Reading an antibody interface with the UPF0122 protein PSTEL_16630

The starting design is an antibody Fv that sits across helices and a loop of the UPF0122 protein PSTEL_16630 from Paenibacillus. Every structure and every change in binding described here is computed, not measured.

Target: MSQGNRLEKTNRINLLFAFYEPLLTDKQQTFLKYYFHDDFSLGEIAAEFEISRQAVYEHIKRAEQVLENYETKLGLLSKHETRTMYFGELRRIRNEAALPESYGQRLNEIVDSLENLE

Starting design: VH: QVQLQESGPGLVKPSQTLSLTCSFSGFSRLISRRAAGWIRQPSGKGLEWLAHIRRSGDTEYNPSLKSRLTISKDTSKNQVSLKITSVTAADTAVYFCARLNERLQALASWGQGTLVTVSS VL: DIQMTQSTSSLSASVGDRVTITCRASQSIGIYLNWYQQKPGKAVKLLIYWAFVRDSGVPSRFSGSGSGTDYTLTISSLQQEDFATYFCQQSYSLPWTFGQGTKLEIK

Predicted complex (target, then binder):
């Protein structure tokens, strides 16, 4: 059995961090940046902050819980995923519809603009 | 931040073995706790992933070159090495090493590259 | 192997322009699409990972979008320092593969 559930949970938490980082405390932001962006192990973070590996784990778990609570209330990641799915469908329809080239270009510009609003 | 520097021979004759070394320094200098990869770019062409070595020590190779490639870590020297056997002119390229961020599945930090020319 | 196609090999634009660079995968790769910037004589720089997430320190004028097989990198207001070649790369499956690159030239 692969470790897909653990990998998917890790990806989810970093995606939530990408949406909600400004709402986290400075300490929470710091621990998640070390973990995801600097690719530190729990032990490496523990050494940097002179705390136990278990304390680092607990800080990260609390930050994860905070991120999930924001997502429950705001749904930014879920909405992004839904919008991305529909934009994919629009592009697929555009490719299949044999639209005049100028209309196809304009449609792509509109979809790209809507995606970049976030 | 992470600093990577490639070192290589510059010129290699056909049929010989090309040996490259990547030195890590800075915040991530403990290579035993890091994943790394090698990428090459022939002149005026795109980028080709060659190999990576995971934090665990597991290795993965581009199947198109698999029998010719060996990637390894030397934790005592904080280095990653790549060997390519039986080189031809097609192996002439700029060779990059990079830090693989396994959590992000991305090549997060790259060296500046080293040119290797295969010529008789 | 998953082929990554950047249909435009070279693109000219002026400072201040909005620039869009496209990338297509030969099969669905989901979120596992990265963008890199290469300048002559410099280390390659990761700009975007997971299709839309900017790496630390990347200016906000850079954005990534797309899903499935179709992806874009957008520079909302082109700056002089953005002259470079841009590569997409999939990390969905091995071997990891790159697009052939799009060279952005500033008029």
């Amino acid at each position: 059995m692969s470790q897909g559930n653990r990998l998917e949970k890790t990806n989810r938490i970093n995606l939530l961090f990408a949406f909600y980082e400004p709402l986290l405390t400075d300490k929470q932001q710091t621990f998640l940046k070390y973990y995801f962006h600097d690719d530190f192990s729990l032990g490496e973070i523990a050494a940097e902050f002179e705390i136990s590996r278990q304390a680092v784990y607990e800080h990260i778990k609390r930050a994860e819980q905070v991120l999930e609570n924001y997502e429950t209330k705001l749904g930014l990641l879920s909405k992004h995923e839904t919008r991305t799915m529909y934009f994919g469908e629009l592009r697929r329809i555009r490719n299949e519809a044999a639209l005049p080239e100028s209309y196809g270009q304009r449609l792509n510009e509109i979809v790209d603009s809507l995606e970049n609003l976030e | 931040q992470v600093q990577l520097q490639e070192s290589g021979p510059g010129l290699v004759k056909p049929s010989q073995t090309l040996s490259l070394t990547c030195s890590f320094s800075g915040f991530s200098r403990l290579i035993s706790r890091r994943a790394a990869g090698w990428i090459r770019q022939p002149s005026g062409k795109g980028l080709e992933w060659l190999a990576h070595i995971r934090r665990s020590g597991d290795t993965e190779y581009n199947p198109s070159l698999k029998s010719r490639l060996t990637i390894s870590k030397d934790t005592s020297k904080n280095q990653v090495s790549l060997k390519i056997t039986s080189v031809t002119a097609a192996d002439t390229a700029v060779y990059f090493c990079a830090r693989l961020n396994e959590r992000l599945q991305a090549l997060a930090s790259w060296g500046q590259g080293t040119l290797v020319t295969v010529s008789s | 192997d998953i082929q990554m196609t950047q249909s435009t090999s070279s693109l000219s634009a002026s400072v201040g322009d909005r620039v869009t660079i496209t990338c297509r995968a030969s099969q669905s790769i989901g979120i596992y699409l990265n963008w890199y910037q290469q300048k002559p004589g410099k280390a390659v720089k990761l700009l975007i990972y997971w299709a839309f997430v900017r790496d630390s320190g990347v200016p906000s004028r850079f954005s990534g979008s797309g899903s499935g097989t179709d992806y874009t990198l957008t520079i909302s207001s082109l700056q002089q320092e953005d002259f470079a070649t841009y590569f997409c790369q999939q990390s969905y499956s091995l071997p990891w593969t790159f697009g052939q690159g799009t060279k952005l030239e500033i008029k």

Numbering is sequential along each chain. Binder residues are labelled heavy or light, and all others belong to the target.

The heavy chain brings arginines to an acidic patch: heavy R33 and R34 pair with E44, and heavy R55 and R103 with D39. Light W50, F52 and V53 cover a largely nonpolar surface around L15, A18 and F19, while the light framework hydrogen-bonds to N14, H37, E115 and N116. Each candidate is compared with its parent, the best design so far.

The first candidate, with heavy I31H and E102T, is predicted to bind less tightly than the parent. Heavy 31, in CDR-H1, has no steady contact either way, and heavy 102, in CDR-H3, only grazes the target. The pose shifts, however, and heavy R55 loses its salt bridge to D39 and heavy N101 its contacts with F36 and D39. These losses may outweigh new contacts from CDR-H1.

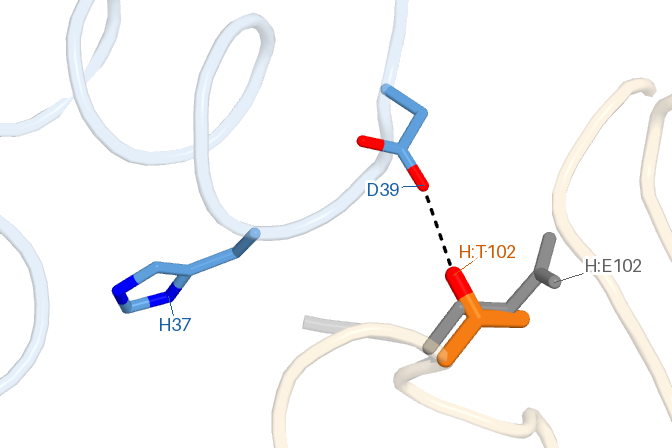
Heavy E102T near H37 and D39, with the old binder laid onto the new pose, the old side chain gray, the new one orange and target residues blue. Here and below, any dashes link polar atoms that lie close in one sampled model; the text goes by what most predictions agree on, which may be fewer bonds.

With heavy I31H, heavy R103K and light V53I, the modelled binder appears to bind more tightly. This time the histidine packs against F40. The lysine, in CDR-H3, keeps the arginine's salt bridge to D39, packing against Y35 and F36, and hydrogen bonds to the backbone of Y35 and F40. In CDR-L2, the larger isoleucine reaches L15 as well as A18. Added packing may explain the gain, and all three substitutions carry forward.

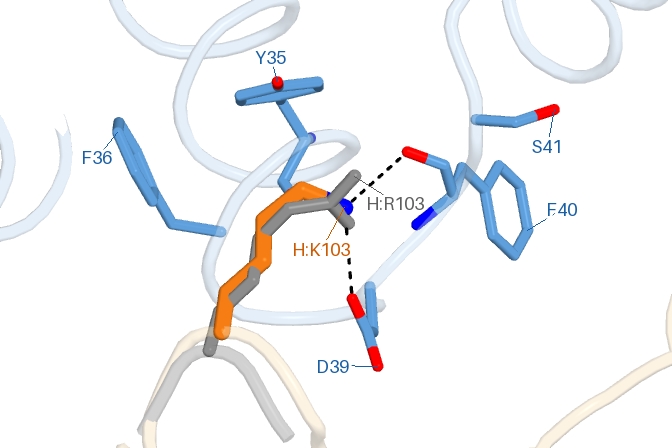
Heavy R103K among Y35, F36, D39 and F40.

Incorporating heavy R99L and K103A is expected to reduce affinity sharply. Heavy R99, also in CDR-H3, only brushes H37 through D39, but alanine cannot supply the lysine's salt bridge or hydrogen bonds. No reliable pose emerges, so blaming the lost positive charges is an inference.

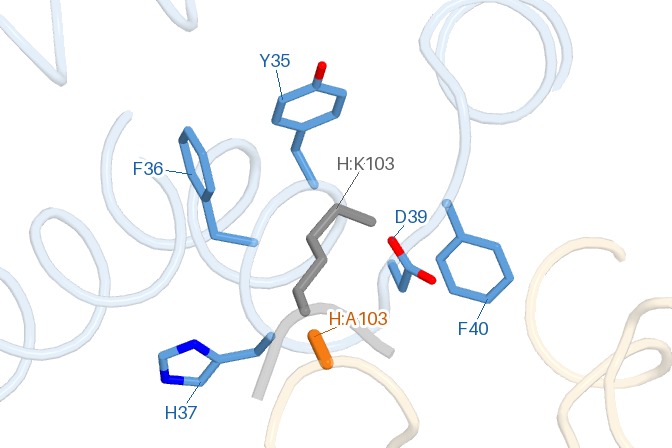
Heavy K103A with Y35, F36, D39 and F40.

The heavy R55Y and R99K candidate may well bind less tightly than the parent, by prediction. The lysine gains a hydrogen bond to the backbone of D38, but the tyrosine, in CDR-H2, gives up salt bridges to D39 and E44. A neutral ring seems a poor match for this acidic patch.

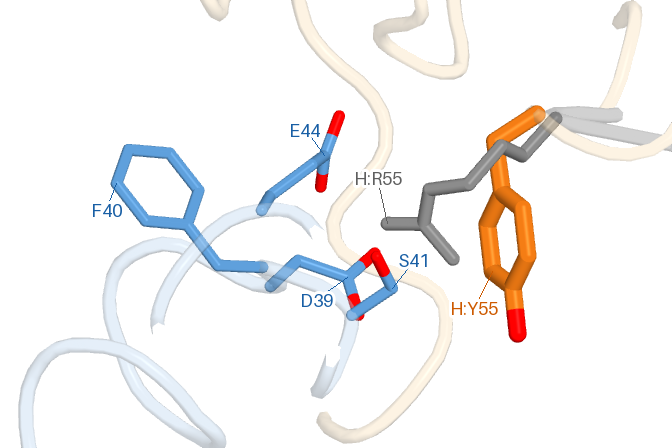
Heavy R55Y beside D39, F40, S41 and E44.

With heavy Q105N and light Y92N, computed binding is tighter. The shorter amide in CDR-H3 packs against Q3 and hydrogen-bonds to it, where glutamine had no steady contact. Light 92, in CDR-L3, has none before or after, so the visible gain is on the heavy chain, though either substitution could contribute. Both join the parent.

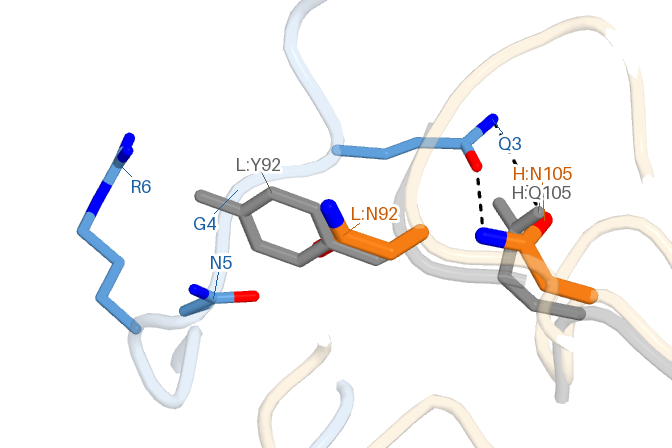
Light Y92N and heavy Q105N with target residues Q3 through R6.

Incorporating heavy H31Y and K103F is predicted to weaken binding greatly, and yields no trustworthy pose. The histidine only skims F40 in this parent, whereas the lysine is extensively engaged. Phenylalanine offers bulk without charge or hydrogen-bond donors, which again suggests that heavy 103 depends on its polar tip.

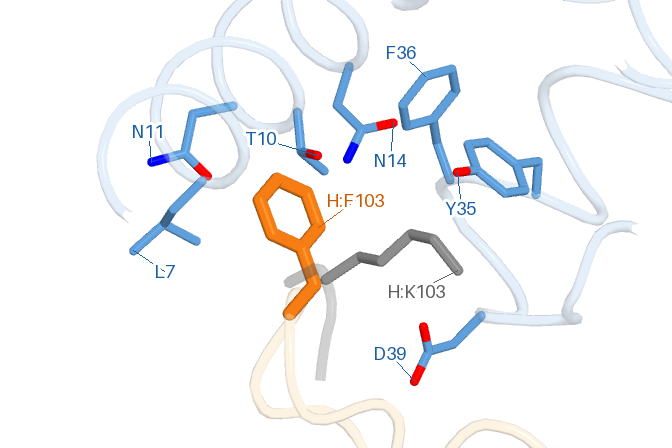
Heavy K103F with nearby target residues, including Y35, F36 and D39.

The candidate with heavy L30I, light Y49A and light I53V is computed to bind far less tightly. The new isoleucine in CDR-H1 keeps F40 and adds E44. However, alanine removes the framework tyrosine's hydrogen bonds to N14 and H37, and valine no longer reaches L15. Shrinking two light-chain side chains plausibly leaves this surface poorly filled.

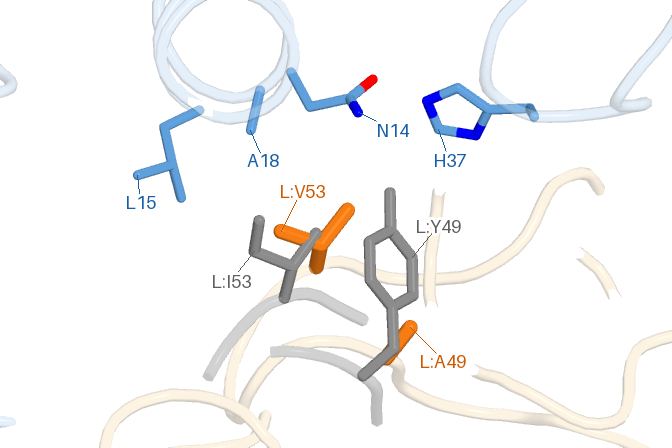
Light I53V and Y49A against N14, L15, A18 and H37.

With light Y49F and W50P, the model suggests looser binding. Phenylalanine lacks the hydroxyl for bonding to N14 and H37. Proline, in CDR-L2, merely grazes N11, where tryptophan spanned N11, N14 and L15. Light F52 also loses its packing, and new contacts from neighbours apparently do not compensate.

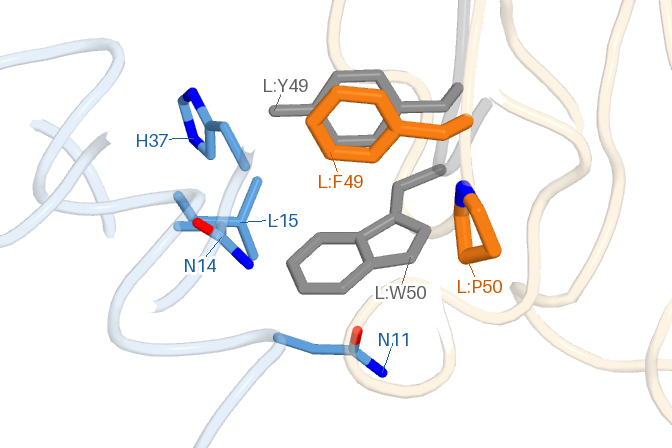
Light W50P and Y49F near N11, N14, L15 and H37.

Incorporating heavy R34Y, light G30R and light F52Y lowers predicted affinity. Light Y52 keeps the contacts with L15, F19 and H80, and light 30, in CDR-L1, remains unengaged. The likelier cost is in CDR-H1, where heavy 34 loses its hydrogen bond to the D38 backbone, its packing against F40 and its salt bridge to E44.

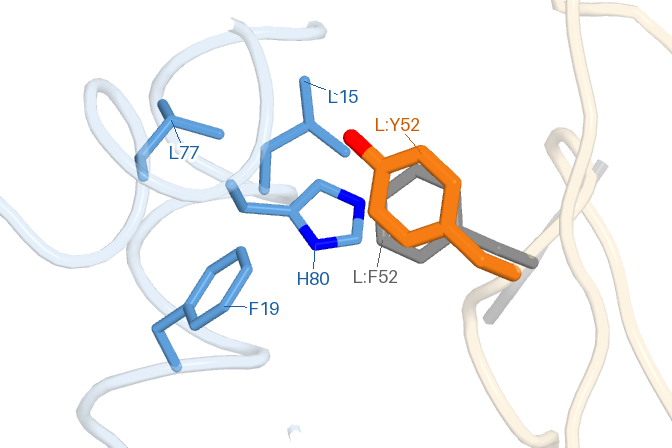
Light F52Y among L15, F19, L77 and H80.

The heavy L30V and S56D candidate is predicted to bind more tightly than the parent. Valine gives up packing against F40 and just brushes E44. Aspartate, in CDR-H2, forms a salt bridge with R6 where serine made no steady contact. That charge pair is the likely benefit, and both substitutions carry forward.

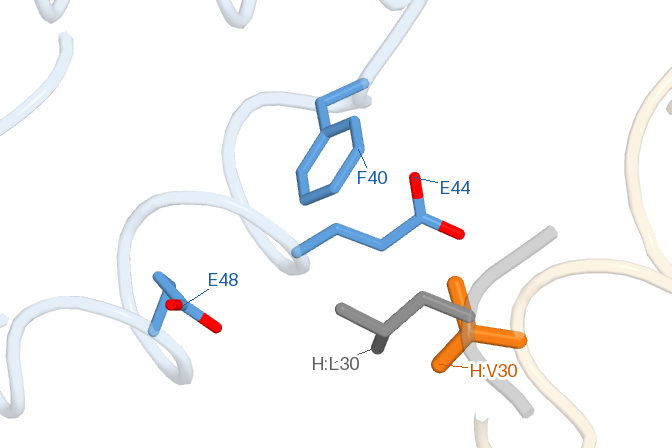
Heavy L30V near F40, E44 and E48.

With heavy R34S, R54Q and N105H, modelled binding is much weaker. Removing heavy R54 from beside the target's R6 should relieve repulsion, but heavy 34 lets go of D38 and F40, and heavy 105 loses the packing it now makes against L7. The pose also shifts, costing hydrogen bonds to F40 and N14.

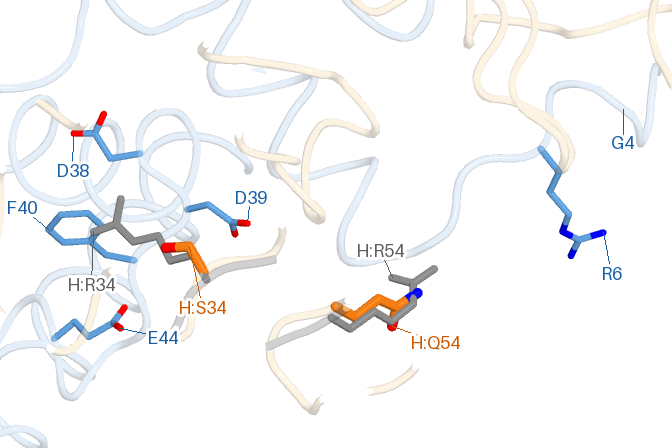
Heavy R34S and R54Q with R6, D38, F40 and E44.

Incorporating heavy R99K, light W50Y and light S56L is expected to reduce affinity. Locally, each looks reasonable: lysine bonds to the D38 backbone, tyrosine keeps the packing and adds hydrogen bonds to N11 and N14, and leucine, in CDR-L2, brushes K33 and H37. The pose shifts, with both gains and losses elsewhere, so the contacts do not clearly explain the result.

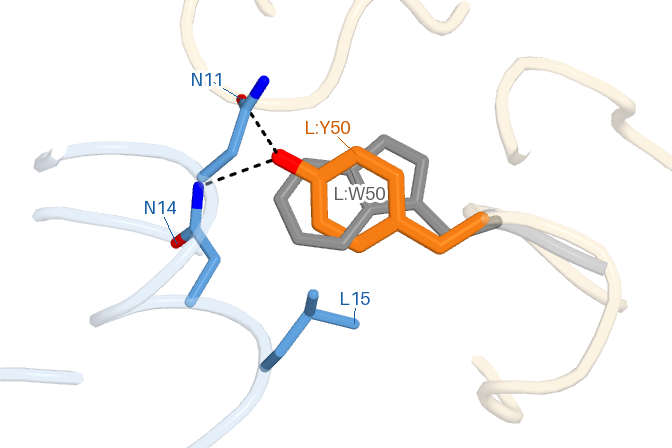
Light W50Y against N11, N14 and L15.

The candidate with heavy D58N, light F52M and light L94Q is computed to bind less tightly. Methionine keeps F19 and H80 but loses L15, suggesting that a ring spans this patch better. Heavy 58, in CDR-H2, loses a glancing contact with R6 along with its charge, while light 94, in CDR-L3, stays unengaged.

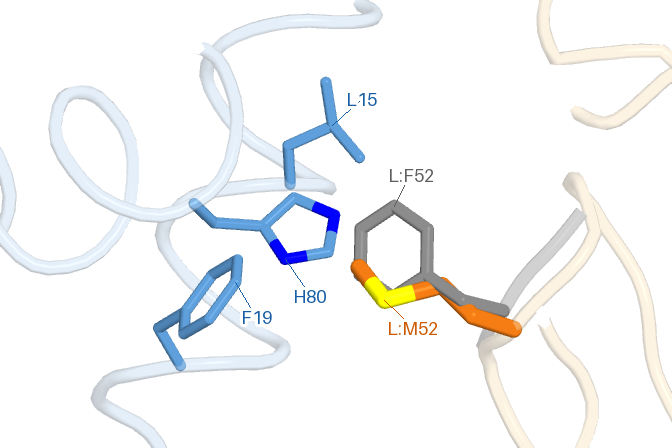
Light F52M among L15, F19 and H80.

With heavy R55T and D56Y, predicted binding is far weaker. Neither new side chain holds the target, so CDR-H2 loses salt bridges to E44 and R6 and a hydrogen bond to the D39 backbone. These adjacent, opposite charges appear valuable because each has its own partner.

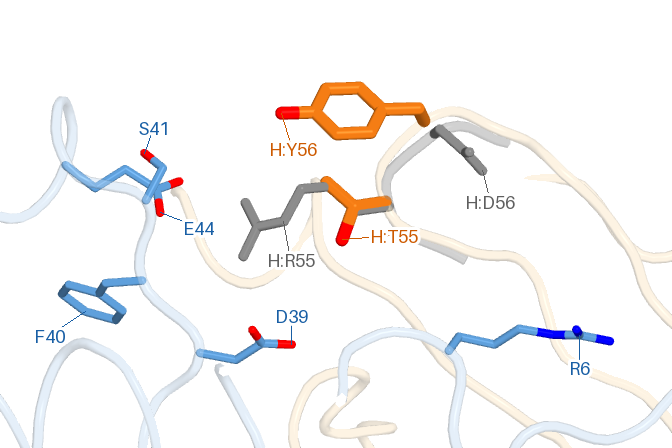
Heavy R55T and D56Y with R6, D39 and E44.

Incorporating light W50L and L94T reduces computed affinity. Light 94 again makes no steady contact. Leucine retains L15 but not N11 or N14, and light Y49 loses its bond to N14. Although neighbours move in on N11, a smaller nonpolar side chain seems unable to replace the broad indole.

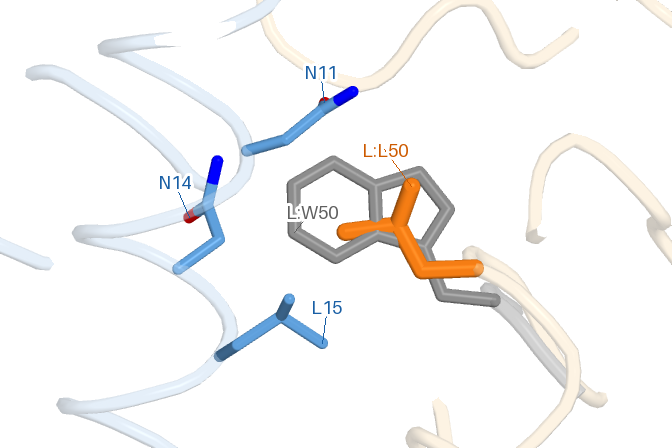
Light W50L against N11, N14 and L15.

The heavy R34N and light L94N candidate is predicted to bind far less tightly. Light 94 remains unengaged, while the shorter, neutral side chain at heavy 34 loses D38 and F40. Tyrosine and serine lost the same contacts, which points to the arginine, although it is never substituted alone.

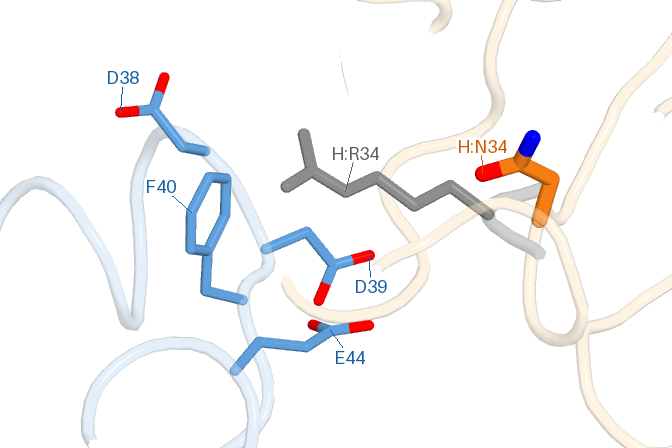
Heavy R34N near D38, D39, F40 and E44.

With light Y49F and L94T, the modelled binder appears to bind about as tightly, and the parent stays. Phenylalanine gives up the hydrogen bonds to N14 and H37 but packs against H37, and threonine makes no steady contact. Set beside the candidate containing light Y49A, this suggests that the ring matters more than its hydroxyl.

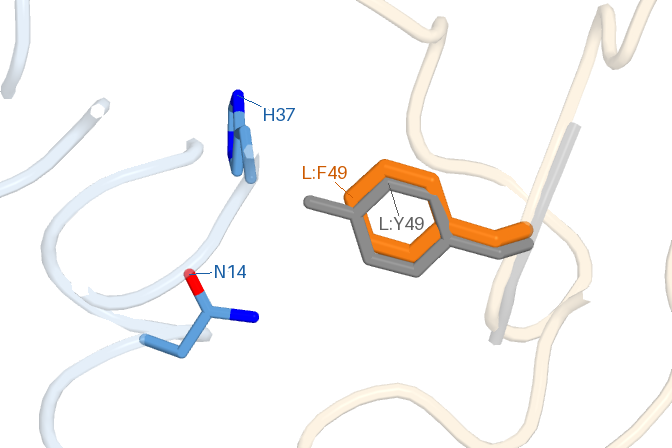
Light Y49F beside N14 and H37.

The best design overall carries heavy L30V, I31H, S56D, R103K and Q105N with light V53I and Y92N. It is predicted to bind far better than the start, with a confidently modelled interface.

Final design: VH: QVQLQESGPGLVKPSQTLSLTCSFSGFSRVHSRRAAGWIRQPSGKGLEWLAHIRRDGDTEYNPSLKSRLTISKDTSKNQVSLKITSVTAADTAVYFCARLNEKLNALASWGQGTLVTVSS VL: DIQMTQSTSSLSASVGDRVTITCRASQSIGIYLNWYQQKPGKAVKLLIYWAFIRDSGVPSRFSGSGSGTDYTLTISSLQQEDFATYFCQQSNSLPWTFGQGTKLEIK

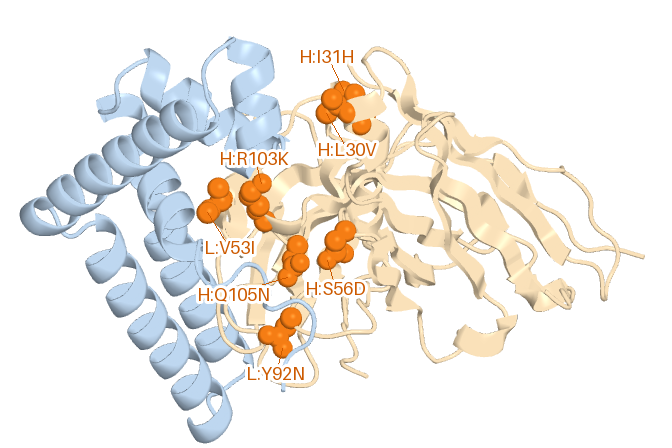
The whole final complex, with the target pale blue, the binder pale orange and side chains that differ from the start as orange spheres.

The predictions favor a heavy chain that matches the target's charges. That means arginines at heavy 34 and 55 and lysine at heavy 103, long cationic side chains that can also bond to the backbone around the acidic D38 and D39. Toward the target's N-terminus, they favor aspartate at heavy 56 for R6 and asparagine at heavy 105. On the light chain they favor broad packing around L15, with tryptophan at light 50, phenylalanine at light 52 and probably isoleucine at light 53, plus an aromatic ring at light 49 beside H37.

They disfavor neutralizing the charged anchors or shrinking those light-chain side chains, and extra hydrogen bonds are no assurance of a gain when the pose moves. Because every candidate combines substitutions, each preference for a single position remains an inference.